Researcher: The target is a type 1 glutamine amidotransferase: MKIDVLQHISFEKPAAISEWASDRGHELRIHKLYGRDPVPRPEGIQFLILLGGPMSANDKESWLEEERRLIRSVISRGTPVFGVCLGAQQIAKALGAAVTPGPKEVGWHPVQATSGTGSFIPDHLTAFHWHGEQFAIPDQAERLFSSAACRNQGFVFRQRVIGLQFHLETTPESVRLLLTHDGDYIDSSRYVQSAEEIENFPVPEENRVVLFHFLDDLVSHVS

The starting minibinder is: VAELTNDDLFAIFRRAFKDGRYDLDPKAKEAFKEFSGIDWDEATKQDPEEVKEELRRRLEELRRQ

Predicted structure:
Amino acid sequence: MKIDVLQHISFEKPAAISEWASDRGHELRIHKLYGRDPVPRPEGIQFLILLGGPMSANDKESWLEEERRLIRSVISRGTPVFGVCLGAQQIAKALGAAVTPGPKEVGWHPVQATSGTGSFIPDHLTAFHWHGEQFAIPDQAERLFSSAACRNQGFVFRQRVIGLQFHLETTPESVRLLLTHDGDYIDSSRYVQSAEEIENFPVPEENRVVLFHFLDDLVSHVS
Amino acid sequence: VAELTNDDLFAIFRRAFKDGRYDLDPKAKEAFKEFSGIDWDEATKQDPEEVKEELRRRLEELRRQ
Repeated sequence: MKIDVLQHISFEKPAAISEWASDRGHELRIHKLYGRDPVPRPEGIQFLILLGGPMSANDKESWLEEERRLIRSVISRGTPVFGVCLGAQQIAKALGAAVTPGPKEVGWHPVQATSGTGSFIPDHLTAFHWHGEQFAIPDQAERLFSSAACRNQGFVFRQRVIGLQFHLETTPESVRLLLTHDGDYIDSSRYVQSAEEIENFPVPEENRVVLFHFLDDLVSHVS
Repeated sequence: VAELTNDDLFAIFRRAFKDGRYDLDPKAKEAFKEFSGIDWDEATKQDPEEVKEELRRRLEELRRQ
């Protein structure tokens, strides 16, 4: 199928989501919102994916509000939605949940499952983090993951909308791009790893397995 | 490695000022000056809201080119 992807900055690409789409025979339609591409219309969207980015969901940019209007419209149509980091915060905010400052998390940290959507979700998962804000769990949504630094690491809404504060799509290349282009984000705060620690940590194969299960489950809801 | 666009630079620098970050490495300071026309060390002495508006005006100018 054709899947619409909202990319917010040049160096936060679909990564392992592209590998999944290729392996399953899906086509990604990438909308580069950081540049000249408009926010797409909700008609004809069968599955919406929102990537990360350095923006805040609370920034006063018109396209961020347009994106939230799109999110609400596609959700009201029963369209599956998957959001990562900023993308998850935009979904949460579109559903009326607050996005607020929290402890910065940068690098490889564990998250714990708080509620399972299927047997493929392990009790613990080491995943990639690159954020300084956090979302509240939207009304009528269920928390999926939690961690010591951030209680709200993931949620599911109406079985068709998933937001993850952390990254399962991470590849060695995506880590290199972040370190090259956004390495100044790394500081000495409690939950921030050094660039060396981040670069030398092997990307867990489990992240890809869990990501592909989430994406396949969402695709199963496309009518 | 892909080269950063002006929109990429705007997003990164806006976050740096919002976070109160005043200690960029020398390459980042050079990129800021080339993008904004303002020296980073001088910009950090100004009202952050005024600097953010100047960055927005600069981005709009670059988009028209």

Modeller: Every structure and every effect on binding here is a computed prediction, not a measurement.

Researcher: Might a binder variant with R to V at position 15 and R to H at position 56 be expected to bind more poorly?

Modeller: Yes, far poorer binding is expected. In the starting design, our template, R15 on helix 1 lies against target P54 and Y185 and forms a salt bridge with D182. R56 on helix 4 pairs with target E61. The variant cannot be placed reliably. Losing those charge pairs is a plausible cause, though the edits' effects can't be separated.

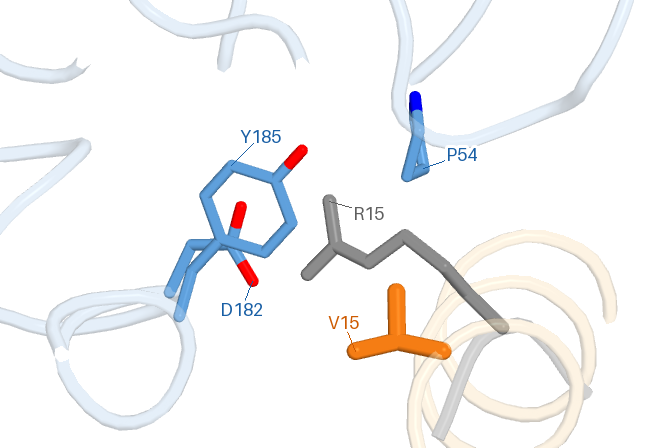
R to V at position 15, overlaid on the template's pose, with the old side chain gray, the new one orange, and target P54, D182 and Y185 blue. Only one of the repeated predictions is pictured each time, with dashes for its possible hydrogen bonds; the text counts only contacts that most of the models share.

Researcher: Does L to R at position 4, with A to F at position 11, gain or lose affinity?

Modeller: It loses predicted affinity. The binder's loop residue L4 rests on target F11 and H181, while its A11 grazes target I9, P54 and M55. The variant's placement is uncertain, so an unwelcome charge or crowding by the new ring are only guesses.

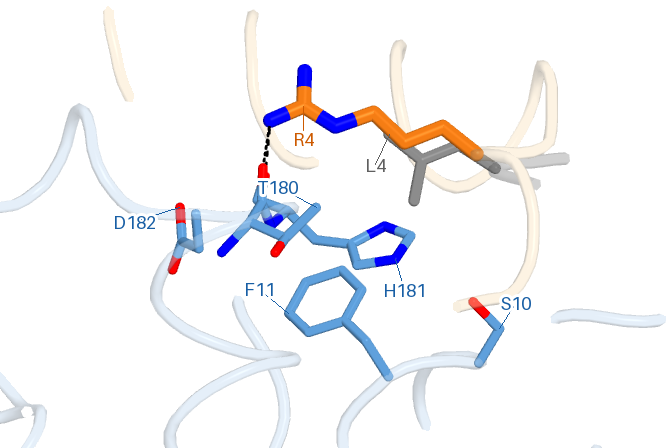
L to R at position 4, near target S10, F11 and H181.

Researcher: Is R to F at position 21 favourable or unfavourable?

Modeller: Strongly unfavourable, by prediction. The binder's loop residue R21 touches target D184 and hydrogen-bonds to its backbone. A phenyl ring cannot make that bond and may fit badly, but there is no dependable pose to confirm either idea.

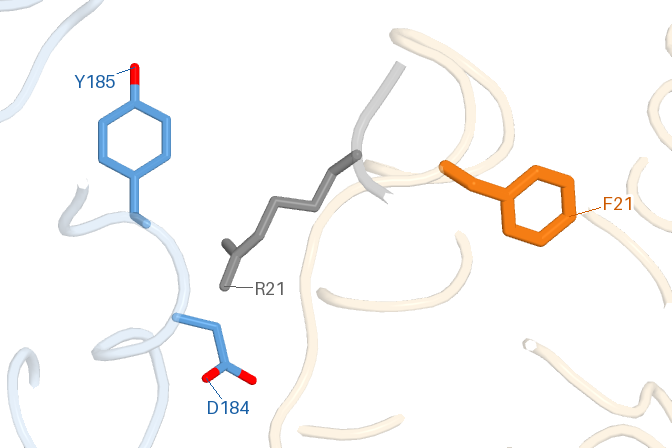
R to F at position 21, overlaid on the template's pose beside target D184 and Y185.

Researcher: Suppose someone swaps L to I at position 4 and R to T at position 56. Is that an upgrade?

Modeller: No, more of a wash in the predictions. I4 keeps target H181 but loses F11, and T56 gives up the salt bridge to target E61. Neither lost contact seems essential.

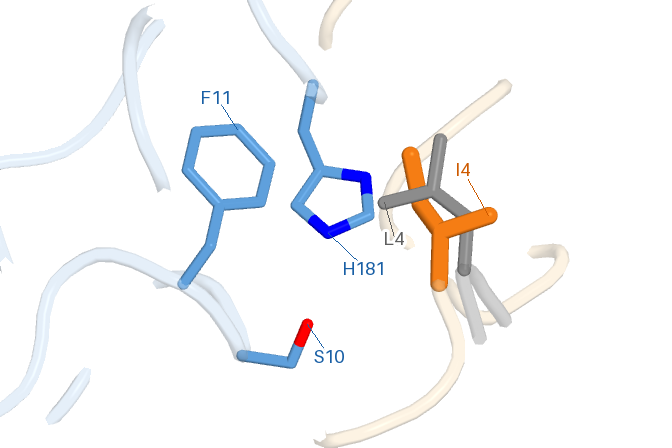
L to I at position 4, near target S10, F11 and H181.

Researcher: Is R to W at position 15 likely to harm binding?

Modeller: Yes, severe harm is predicted, and no reliable pose emerges. Tryptophan offers plenty of surface for target P54 and Y185, but no charge for D182. This single edit suggests that the site needs arginine's charge, its flexible shape, or both.

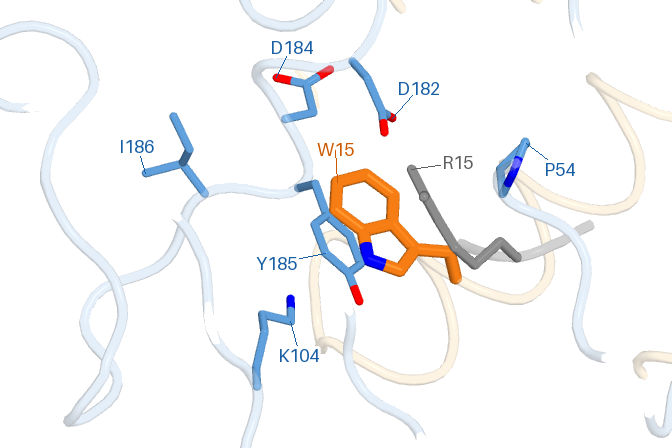
R to W at position 15, overlaid on the template's pose near target P54, D182 and Y185.

Researcher: Is binding lost with D to S at position 25?

Modeller: No, a large gain is predicted, and this becomes the template. The binder's loop residue D25 sits near target D184, acid against acid. Serine hydrogen-bonds to D184 through both backbone and side chain, probably turning repulsion into attraction. Binder L24 also settles against D184, although hydrogen bonds from binder A2 to target H181 and binder R21 to target D184 disappear.

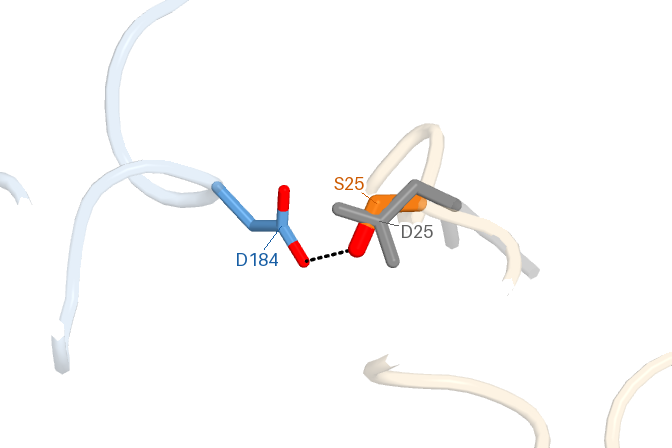
D to S at position 25, beside target D184.

Researcher: Might L to M at position 24 be expected to weaken binding?

Modeller: No, predicted binding is similar, so the template stays. Methionine only brushes target D184, and binder S25 loses its backbone bond there. Binder R21 gains contact with target Y185 but nears the positive K104. These shifts may be minor or may cancel.

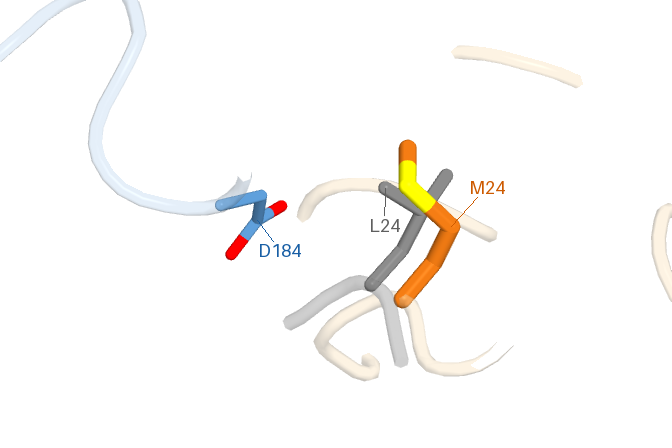
L to M at position 24, beside target D184.

Researcher: Does K to R at position 18 gain or lose affinity?

Modeller: It gains predicted affinity and becomes the template. On helix 1, K18 hydrogen-bonds to target S56 and pairs with E133. Arginine still leans on S56 but forms its salt bridge with target D59. Its broader charged group may suit that loop better.

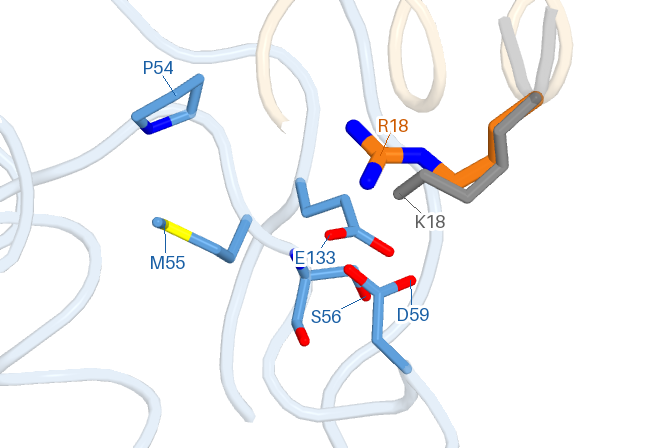
K to R at position 18, near target S56, D59 and E133.

Researcher: Is V to M at position 1 favourable or unfavourable?

Modeller: Neither; it is modelled as neutral and isn't kept. The binder's terminal valine only skims target H181, and methionine finds no lasting contact.

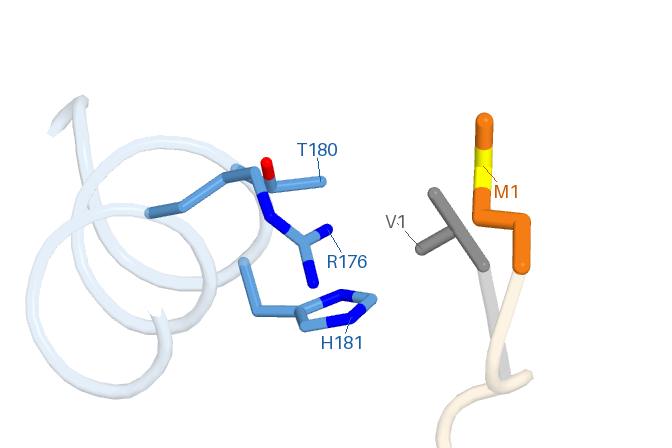
V to M at position 1, near target R176, T180 and H181.

Researcher: Would I to K at position 12, with R to D at position 21, be an upgrade?

Modeller: No, a predicted downgrade. K12 on helix 1 keeps isoleucine's contact with target F11, adding a salt bridge to D182 and a hydrogen bond to the H181 backbone. D21 pairs with target K104 but gives up arginine's bonds to the backbone of target D184, Y185 and I186. The new charge pairs may not repay those losses or the cost of shedding water, and either edit could be responsible.

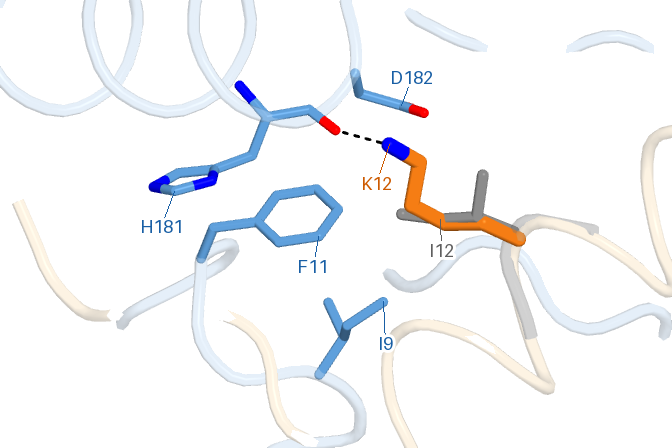
I to K at position 12, near target F11, H181 and D182.

Researcher: Is R to L at both positions 14 and 21 likely to be harmful?

Modeller: No, a benefit is predicted, and both edits join the template. On helix 1, L14 loses arginine's salt bridges to target D59 and E61, while binder F10 comes to rest on E61. L21 trades its hydrogen bonds for contact with target Y185 and removes a positive charge near K104. Better packing and less repulsion may explain it, but neither edit earns the credit alone. Phenylalanine's poor showing at 21 could reflect its shape or the earlier template.

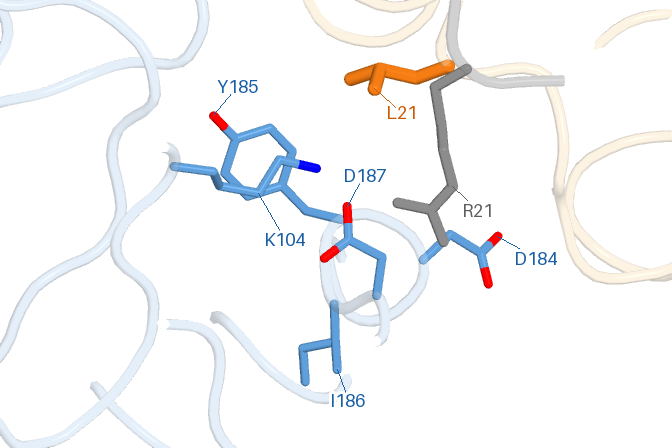
R to L at position 21, near target K104, D184 and Y185.

Researcher: Is binding lost with I to Q at position 12?

Modeller: Yes, predicted binding declines sharply. Glutamine still touches target F11 and adds hydrogen bonds to D182 and the H181 backbone, while binder L24 leaves target D184. As in the lysine variant, extra polar contacts bring no gain, suggesting that the target's F11 ring prefers a nonpolar neighbour.

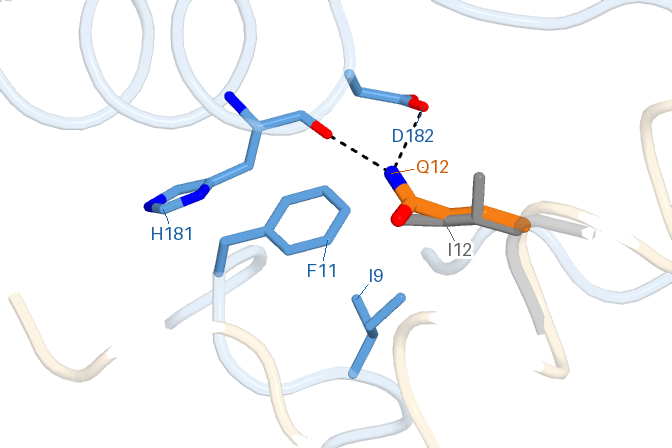
I to Q at position 12, near target F11, H181 and D182.

Researcher: Might the variant with D to N at position 8 bind more poorly?

Modeller: Yes, poorer binding is expected. D8 on helix 1 sits against target I9 and hydrogen-bonds to both the backbone and side chain of S10. Asparagine loses only the backbone bond, so having two acceptor oxygens may matter here.

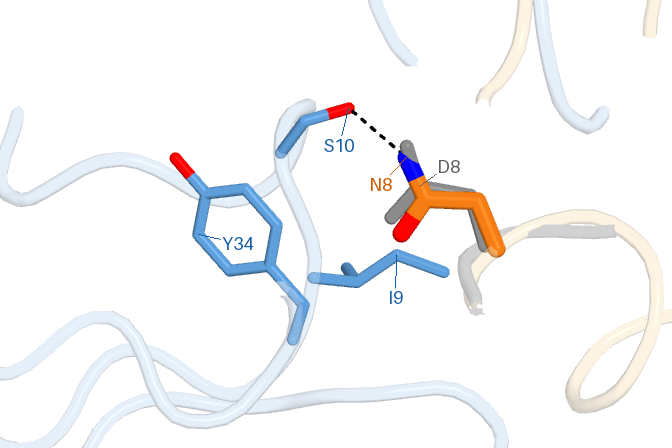
D to N at position 8, near target I9, S10 and Y34.

Researcher: Does D to L at position 8 gain or lose affinity?

Modeller: It loses a great deal of predicted affinity. Leucine touches target I9 and Y34 but makes neither bond to S10. Binder D7 also parts from target Y34, and binder L21 from target Y185. New contacts, binder V1 with target T180 and binder Y22 with Y185, apparently cannot compensate.

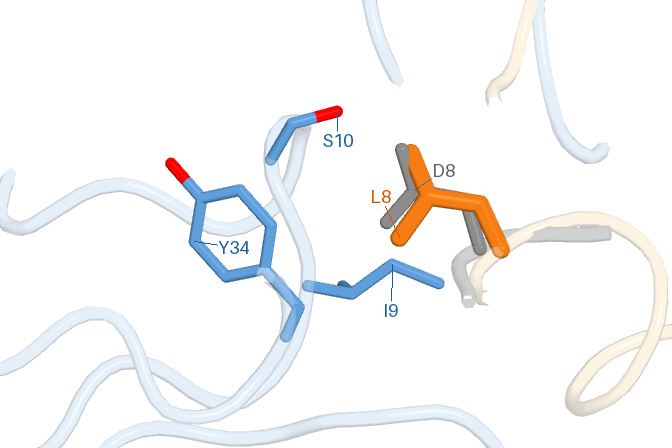
D to L at position 8, near target I9, S10 and Y34.

Researcher: Is R to A at position 18 favourable or unfavourable?

Modeller: Very unfavourable, as modelled. R18 hydrogen-bonds to the target's P54 backbone, lies along S56 and pairs with D59. Alanine keeps none of this, presumably being too short. Binder L14 gains contact with target D59, while binder L24 loses target D184.

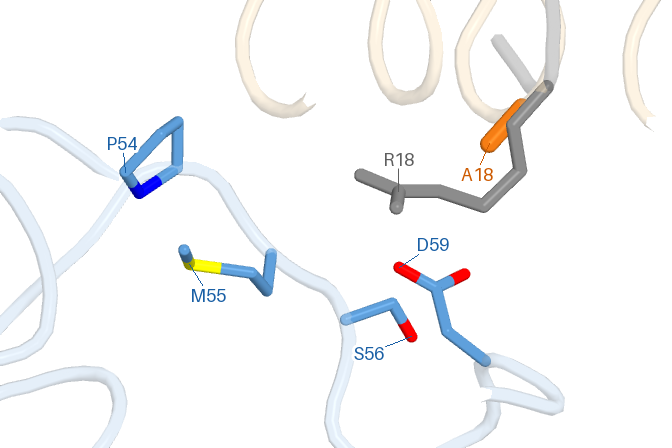
R to A at position 18, near target P54, S56 and D59.

Researcher: Suppose someone swaps F to H at position 10. Is that an upgrade?

Modeller: No, a large predicted downgrade. F10 on helix 1 rests against target E61, which histidine hardly reaches. That small change in contact doesn't explain so large a drop.

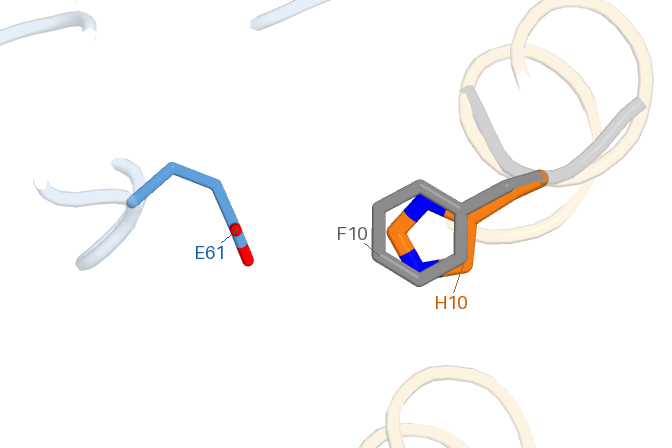
F to H at position 10, beside target E61.

Researcher: Is F to W at position 10, with R to Y at position 18, likely to be harmful?

Modeller: Yes, it is predicted to be very harmful, and the variant has no trustworthy pose. Tyrosine cannot reproduce R18's salt bridge with target D59, and tryptophan may not fit where F10 meets target E61. Either could contribute.

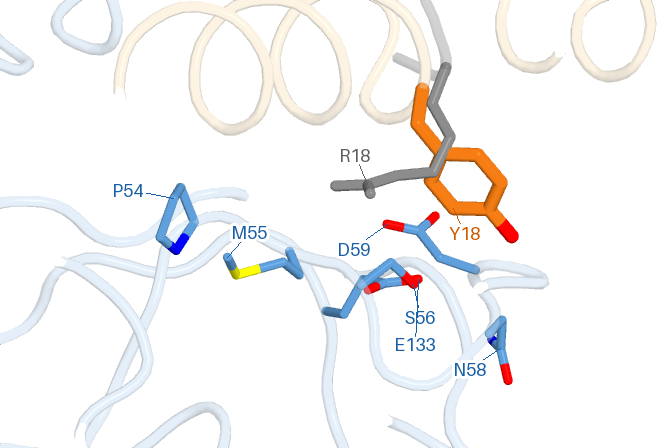
R to Y at position 18, near target P54, S56 and D59.

Researcher: Which design ranks best overall?

Modeller: The template carrying R to L at positions 14 and 21, K to R at position 18 and D to S at position 25. It has a confidently modelled interface and is predicted to bind far better than the start: VAELTNDDLFAIFLRAFRDGLYDLSPKAKEAFKEFSGIDWDEATKQDPEEVKEELRRRLEELRRQ

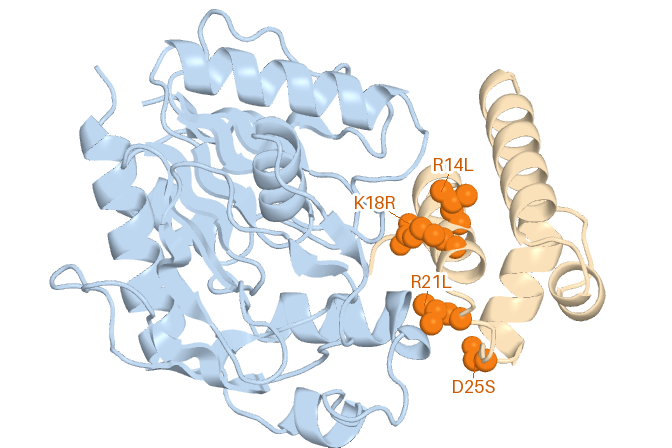
The final complex, with the target pale blue, the binder pale orange, and side chains that differ from the start as orange spheres.

Researcher: What does this target want from a binder?

Modeller: On helix 1, the predictions favour arginine at 15 for target P54, Y185 and D182, and arginine at 18 for target P54, S56 and D59. They also favour aspartate at 8 to hydrogen-bond with target S10, nonpolar isoleucine at 12 against target F11, and phenylalanine at 10 beside target E61.

In the following loop, they favour a small, neutral hydrogen-bonding residue, serine, at 25 facing target D184. Leucine at 21, against target Y185, is favoured together with leucine at 14. Binder positions 1 and 24 tolerate methionine, and isoleucine at 4 is tolerated with threonine at 56.

The predictions argue against placing an acid beside target D184, replacing the binder's D8, F10, R15 or R18, or making its position 12 polar, even when that adds hydrogen bonds.